Designing an antibody against the DAC domain of DisA

A tyrosine on a loop of the target offers a binder both an aromatic ring to lean against and a backbone to hydrogen bond with. It belongs to the DAC domain of DNA integrity scanning protein DisA from Acetivibrio thermocellus, in a site made of loops and a neighbouring helix. The binder is an antibody Fv. All structures and binding outcomes here come from computation, and none has been measured.

Target sequence: DDEIIEVLRMMAPGTSLREGLDNILLARTGALIVIGDSEKVLSLVDGGFYINKDYTPAHIYELAKMDGAIILSKDLKKILYANALLVPDTSIPTAETGTRHKTADRVAKQTGEVVVSISQRRNIITIYMGSRKYILRET

Starting design: VH: QVQLQESGPGLVKPSQTLSLTCSFSGFSVSSENYMPGWIRQPSGKGLEWLAHIYSIGRAIYNPSLKSRLTISKDTSKNQVSLKITSVTAADTAVYFCARTNVKEQYFDSWGQGTLVTVSS VL: DIQMTQSTSSLSASVGDRVTITCRASQSIFDILNWYQQKPGKAVKLLIYWASNLQSGVPSRFSGSGSGTDYTLTISSLQQEDFATYFCQQSFRQHPTFGQGTKLEIK

HC and LC mark the antibody's heavy and light chains, each numbered sequentially. At the start, the second heavy-chain loop lies against the helix at target Glu39, Leu42 and Ser43. The third heavy-chain loop and the light chain gather around that tyrosine, target Tyr50. Each trial edits the best design so far and is compared with it.

1. HC Tyr54His replaces a ring that rests on target Glu39, Leu42 and Ser43 and hydrogen bonds to the Leu42 backbone. Computed binding goes down sharply. No reliable pose emerges, so new contacts cannot be assigned. The smaller, more polar histidine may cover the helix poorly.

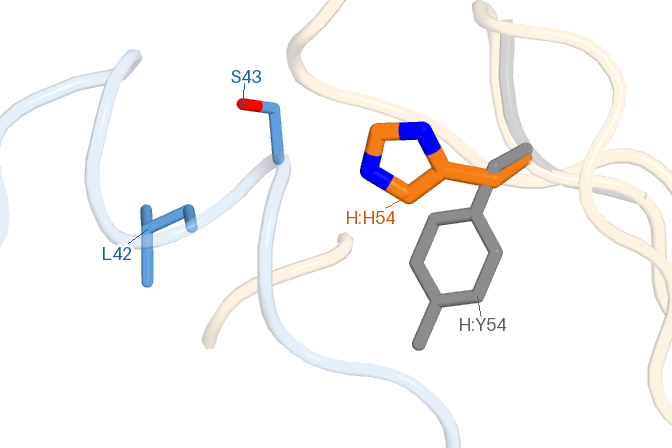
HC Tyr54His near target Leu42 and Ser43, with the old binder laid onto the new pose, the old side chain gray, the new one orange and target residues blue. These views use one predicted model apiece and draw its polar contacts as dashes; the discussion ignores those that don't recur across predictions.

2. HC Gln105Val + LC Ile32Tyr changes residues that both touch target Tyr50. The glutamine also hydrogen bonds to target Tyr81, and the isoleucine meets target Ile51. The pair is predicted to destabilize the complex severely, and the antibody's placement becomes uncertain. Valine cannot make a side-chain hydrogen bond and tyrosine may crowd the loop, so either could be responsible.

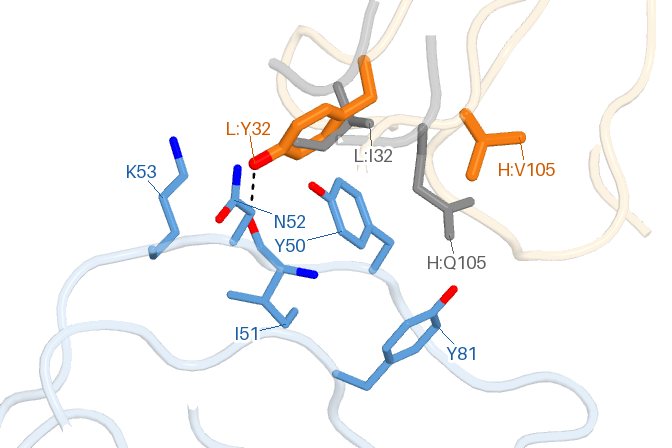
HC Gln105Val + LC Ile32Tyr beside target Tyr50, Ile51, Asn52, Lys53 and Tyr81.

3. HC Tyr54Lys + HC Lys103His replaces the ring on the helix and a lysine that forms a salt bridge with target Asp37. This design is predicted to bind far more weakly. It has no trustworthy pose, but losing the aromatic surface, the charge pair or both is a plausible cause, since histidine is mostly uncharged at neutral pH.

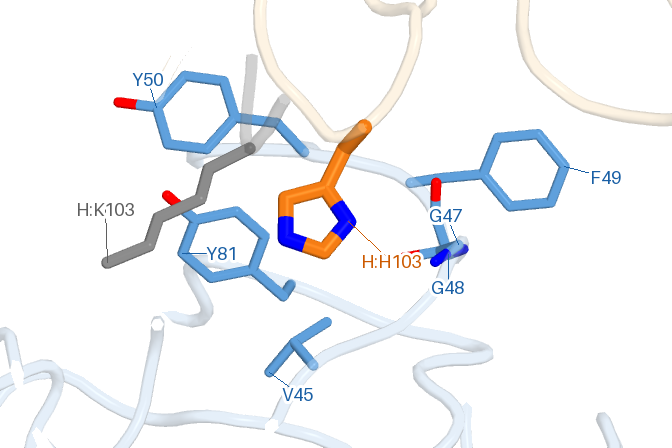
HC Lys103His near target Gly48, Phe49, Tyr50 and Tyr81, with the old binder overlaid on the new pose.

4. HC Arg58Tyr + LC Gln94Arg alters side chains that hydrogen bond to the target backbone, the arginine at Ser43 and Val45, the glutamine at Val45 and Gly47. Together the edits are predicted to weaken binding greatly. The model finds no dependable arrangement. Backbone groups need partners at the proper distance and angle, which these replacements may not supply.

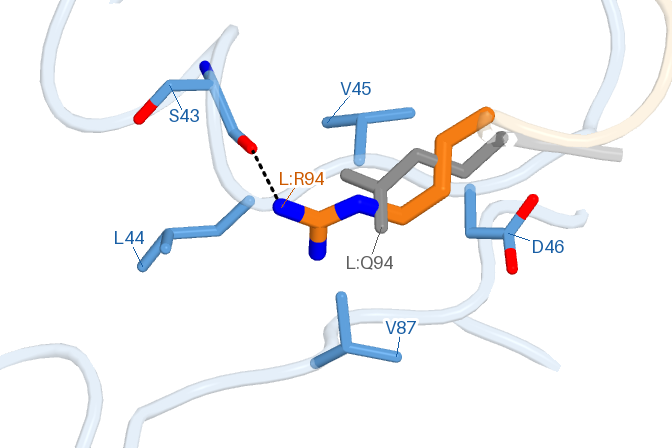
LC Gln94Arg near target Ser43 through Asp46 and Val87, with the old binder overlaid on the new pose.

5. HC Met35Ala + HC Phe107Ile shrinks residues that have no lasting contact with the target. Computed binding is essentially unchanged, and the edits are dropped. Neither new residue engages the target, though other contacts shift: HC Arg58 reaches target Val87, while HC Tyr54 leaves target Leu42. Such gains and losses may cancel.

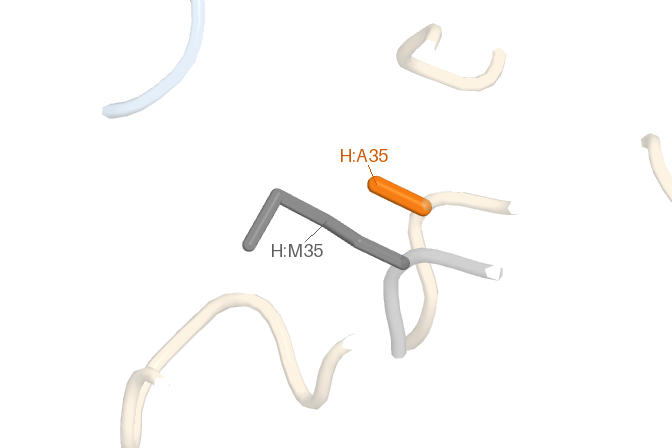
HC Met35Ala, with no target residue near enough to draw.

6. LC Gln94Lys replaces the glutamine that lies against target Asp46 and Gly47 and bonds to the Val45 and Gly47 backbone. The edit is predicted to weaken binding. Lysine bonds to the backbone of target Leu42 and Val45 and forms no salt bridge with Asp46, while LC Phe92 loses touch with target Ile51. Giving up the close fit around target Gly47 may be the cost.

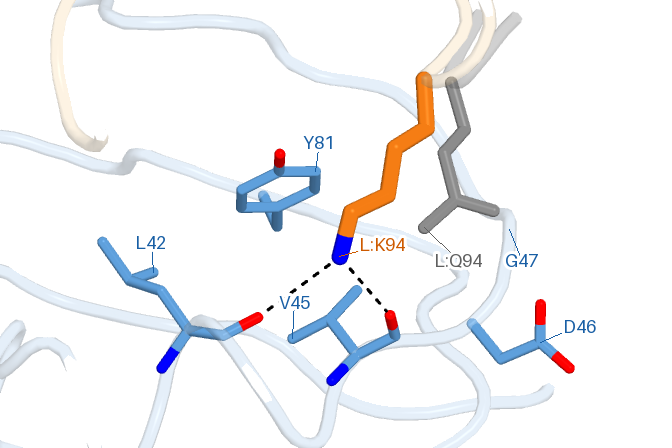
LC Gln94Lys among target Leu42, Val45, Asp46, Gly47 and Tyr81.

7. HC Ile56Phe + LC Gln94Trp puts aromatic rings in place of an isoleucine touching target Ser43 and that same glutamine. Computed binding goes down. The phenylalanine covers target Glu39, Lys40 and Ser43, and the tryptophan spreads over target Ser43 through Asp46 and Val87 but misses Gly47. HC Tyr54 meanwhile lets go of target Glu39 and Leu42, suggesting that the added bulk disturbs the existing fit.

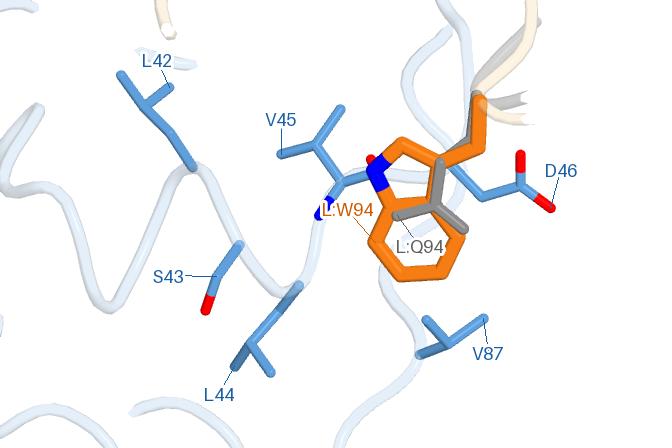
LC Gln94Trp near target Leu42 through Asp46 and Val87, with the old binder overlaid on the new pose.

8. HC Glu104Ile changes a residue whose backbone hydrogen bonds to target Tyr50. The edit is predicted to destabilize the complex badly, leaving no credible pose. The contacts do not explain this, since isoleucine has the same backbone atoms. Perhaps a branched, hydrophobic side chain changes the shape of the antibody loop.

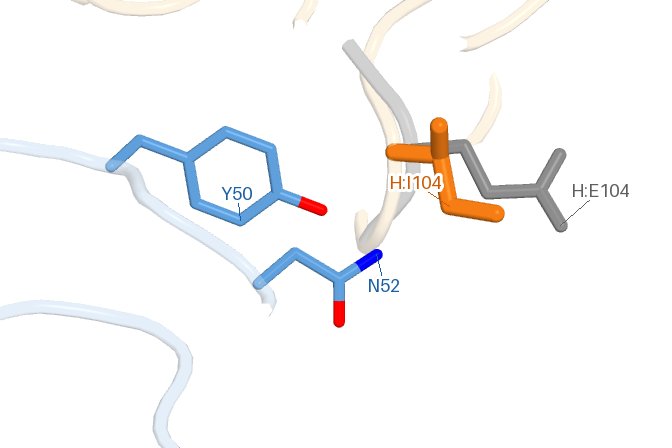
HC Glu104Ile beside target Tyr50 and Asn52.

9. HC Arg58Lys + LC Ser91Ala swaps the arginine bonded to the backbone of target Ser43 and Val45, along with a serine that only grazes target Tyr50. The result is predicted to bind more tightly and becomes the best design so far. Lysine keeps the Ser43 contacts without the Val45 bond, and alanine remains marginal. Elsewhere, HC Ile56 leaves target Ser43 and LC Arg93 loses its bond to target Gly48. These losses do not explain the gain, and neither edit can be credited alone.

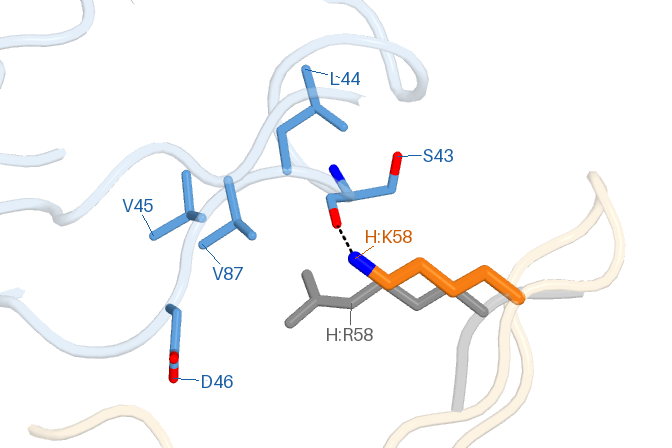
HC Arg58Lys alongside target Ser43 through Asp46 and Val87.

10. HC Gln105Asn shortens the amide side chain that touches target Tyr50 and hydrogen bonds to target Tyr81. Computed binding goes up slightly, and the edit is kept. Asparagine stays against Tyr50, although the Tyr81 bond is absent from this model. A shorter side chain may have less flexibility to give up on binding.

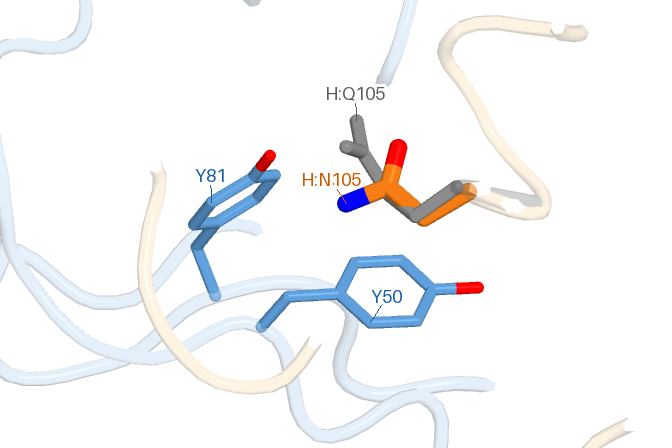
HC Gln105Asn next to target Tyr50 and Tyr81.

11. HC Ile60Arg + LC Gln94Ile replaces an isoleucine with no persistent target contact and the glutamine bonded to the backbone of target Val45 and Gly47. The pair is predicted to strengthen binding a little, and both edits carry forward. Arginine hydrogen bonds to the backbone of target Leu42 and Val45, the new isoleucine rests on target Asp46 and Gly47, and HC Tyr54 loses its Leu42 bond. The heavy chain seems to take over backbone bonding from the light chain, though the edits' separate effects are unknown.

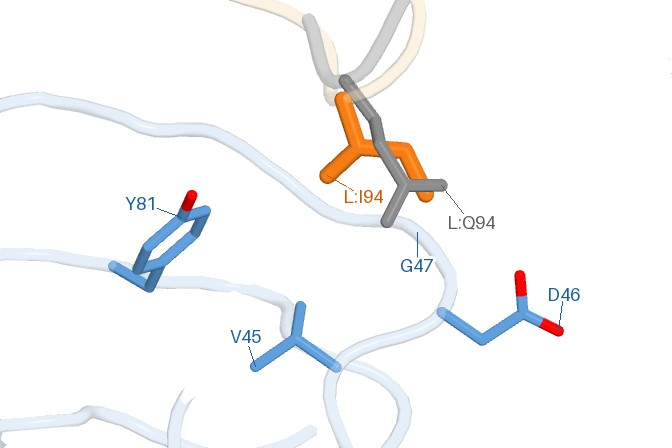
LC Gln94Ile beside target Val45, Asp46, Gly47 and Tyr81.

12. HC Glu32Ser + HC Val102Leu changes a glutamate that now lies against target Glu39 and a valine touching target Leu42. This combination is predicted to bind more weakly. Serine hardly reaches Glu39, while leucine contacts both Glu39 and Leu42. HC Arg60 trades its Leu42 bond for a salt bridge with target Asp46, and LC Arg93 leaves target Phe49. The lost packing may outweigh the additions.

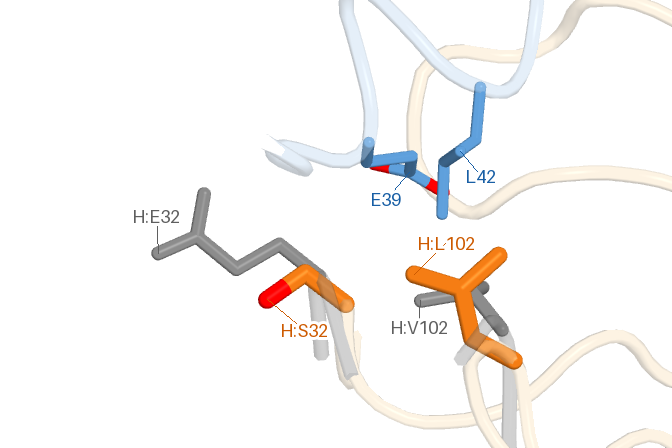
HC Glu32Ser + HC Val102Leu near target Glu39 and Leu42.

13. HC Met35Thr + HC Val102Leu edits a methionine without a regular target partner and the valine on target Leu42. Computed binding holds level, so neither edit is kept. Threonine does not engage the target, leucine again adds target Glu39, and HC Arg60 makes the same trade. Contacts appear to be rearranged with little net effect.

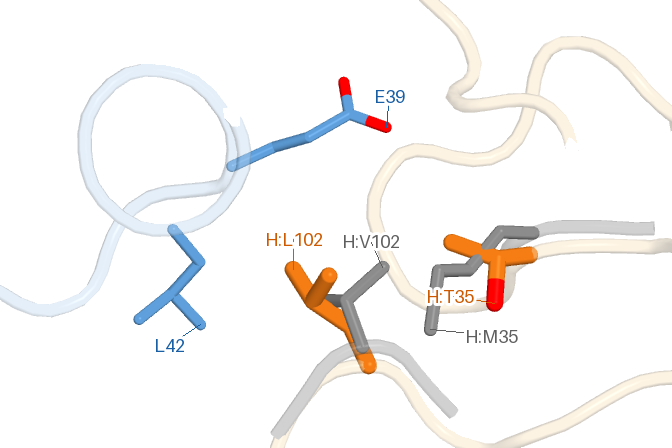
HC Met35Thr + HC Val102Leu, shown with target Glu39 and Leu42.

14. HC Val102Ile adds a carbon to the side chain touching target Leu42. Predicted binding stays about the same, and valine remains. Isoleucine also reaches target Glu39, HC Tyr54 regains its bond to the Leu42 backbone, and LC Ile94 meets target Tyr81. Valine may already supply the packing that matters here.

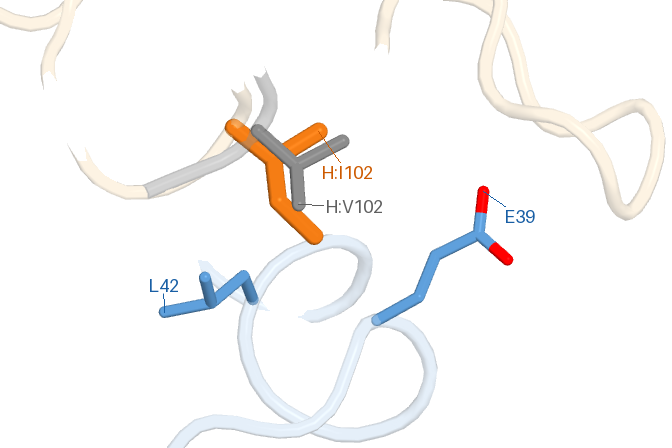
HC Val102Ile against target Glu39 and Leu42.

15. HC Val102Trp + LC Arg93Glu enlarges the valine on target Leu42 and reverses the charge of a residue lying on target Phe49. Computed binding goes down steeply. Tryptophan spans target Asp37, Ser38, Glu39 and Leu42, and glutamate stays on Phe49. However, HC Lys58 loses its bond to target Ser43, HC Lys103 leaves target Leu80, and LC Ile32 leaves target Ile51. The large ring may shift the antibody, the negative charge may be unwelcome at this acidic site, or both.

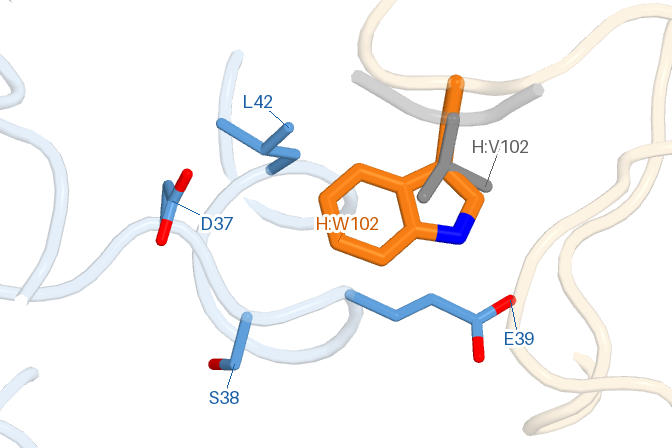
HC Val102Trp beside target Asp37, Ser38, Glu39 and Leu42.

16. HC Val102Leu, on its own, replaces the valine contacting target Leu42. The complex is predicted to be about as stable as before, and the edit is not kept. Leucine adds target Glu39, and HC Arg60 again exchanges its Leu42 bond for the salt bridge with target Asp46. Since leucine alone is neutral, the loss in trial 12 probably comes from HC Glu32Ser, at least in that pairing.

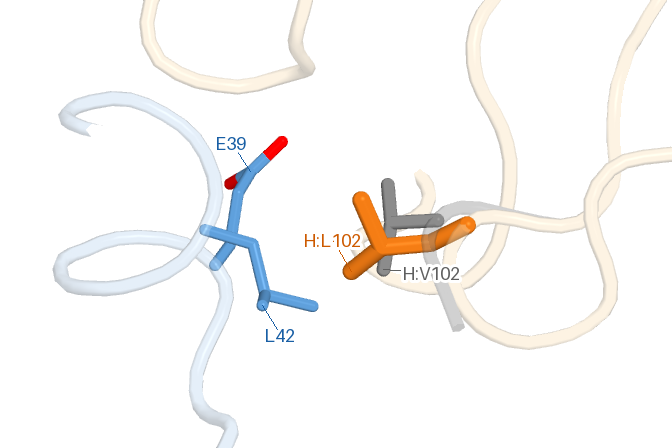
HC Val102Leu next to target Glu39 and Leu42.

The best design overall comes from trial 11. It carries HC Arg58Lys + HC Ile60Arg + HC Gln105Asn + LC Ser91Ala + LC Gln94Ile and is predicted to bind far more tightly than the starting design, with a confidently modelled interface.

Final design: VH: QVQLQESGPGLVKPSQTLSLTCSFSGFSVSSENYMPGWIRQPSGKGLEWLAHIYSIGKARYNPSLKSRLTISKDTSKNQVSLKITSVTAADTAVYFCARTNVKENYFDSWGQGTLVTVSS VL: DIQMTQSTSSLSASVGDRVTITCRASQSIFDILNWYQQKPGKAVKLLIYWASNLQSGVPSRFSGSGSGTDYTLTISSLQQEDFATYFCQQAFRIHPTFGQGTKLEIK

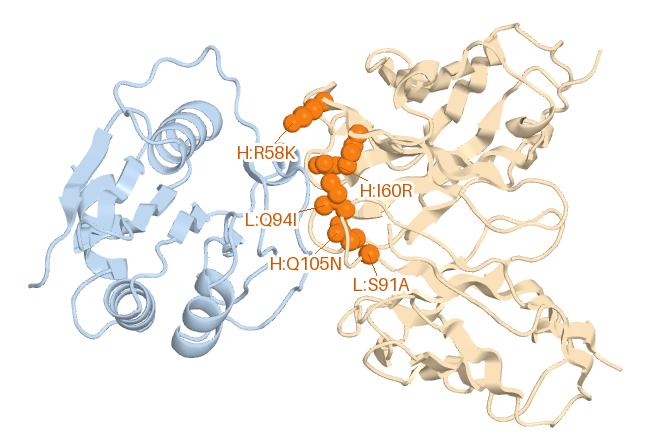
The whole final complex, with the target pale blue, the binder pale orange and side chains that differ from the start as orange spheres.

What does this target want from a binder? Around target Tyr50, the predictions favor a close collar of LC Ile32, LC Trp50 and a small amide at HC 105, whose hydrogen bond to target Tyr81 reappears in the final model. The backbones of HC Lys103 and LC Phe92 hydrogen bond to Tyr50, while LC Phe92 and LC Arg93 cover target Phe49.

Along the helix, the predictions favor tyrosine at HC 54, with HC Glu32 and HC Ser55 meeting target Glu39. HC 102 suits a modest hydrophobic side chain against target Leu42, with valine, isoleucine and leucine about equal. Positively charged donors fit at particular places: HC Lys103 pairs with target Asp37, and HC Lys58 and HC Arg60 bond to the target backbone near the helix's end. With that arginine present, isoleucine at LC 94 fits over target Asp46 and Gly47.

The predictions argue against histidine at HC 54, isoleucine at HC 104 and lysine at LC 94, and probably against shortening HC Glu32. Every design that introduces a large aromatic ring also has weaker computed binding, although each carries another edit. On this surface, the models favor preserving the existing fit over adding bulk to touch more of the target.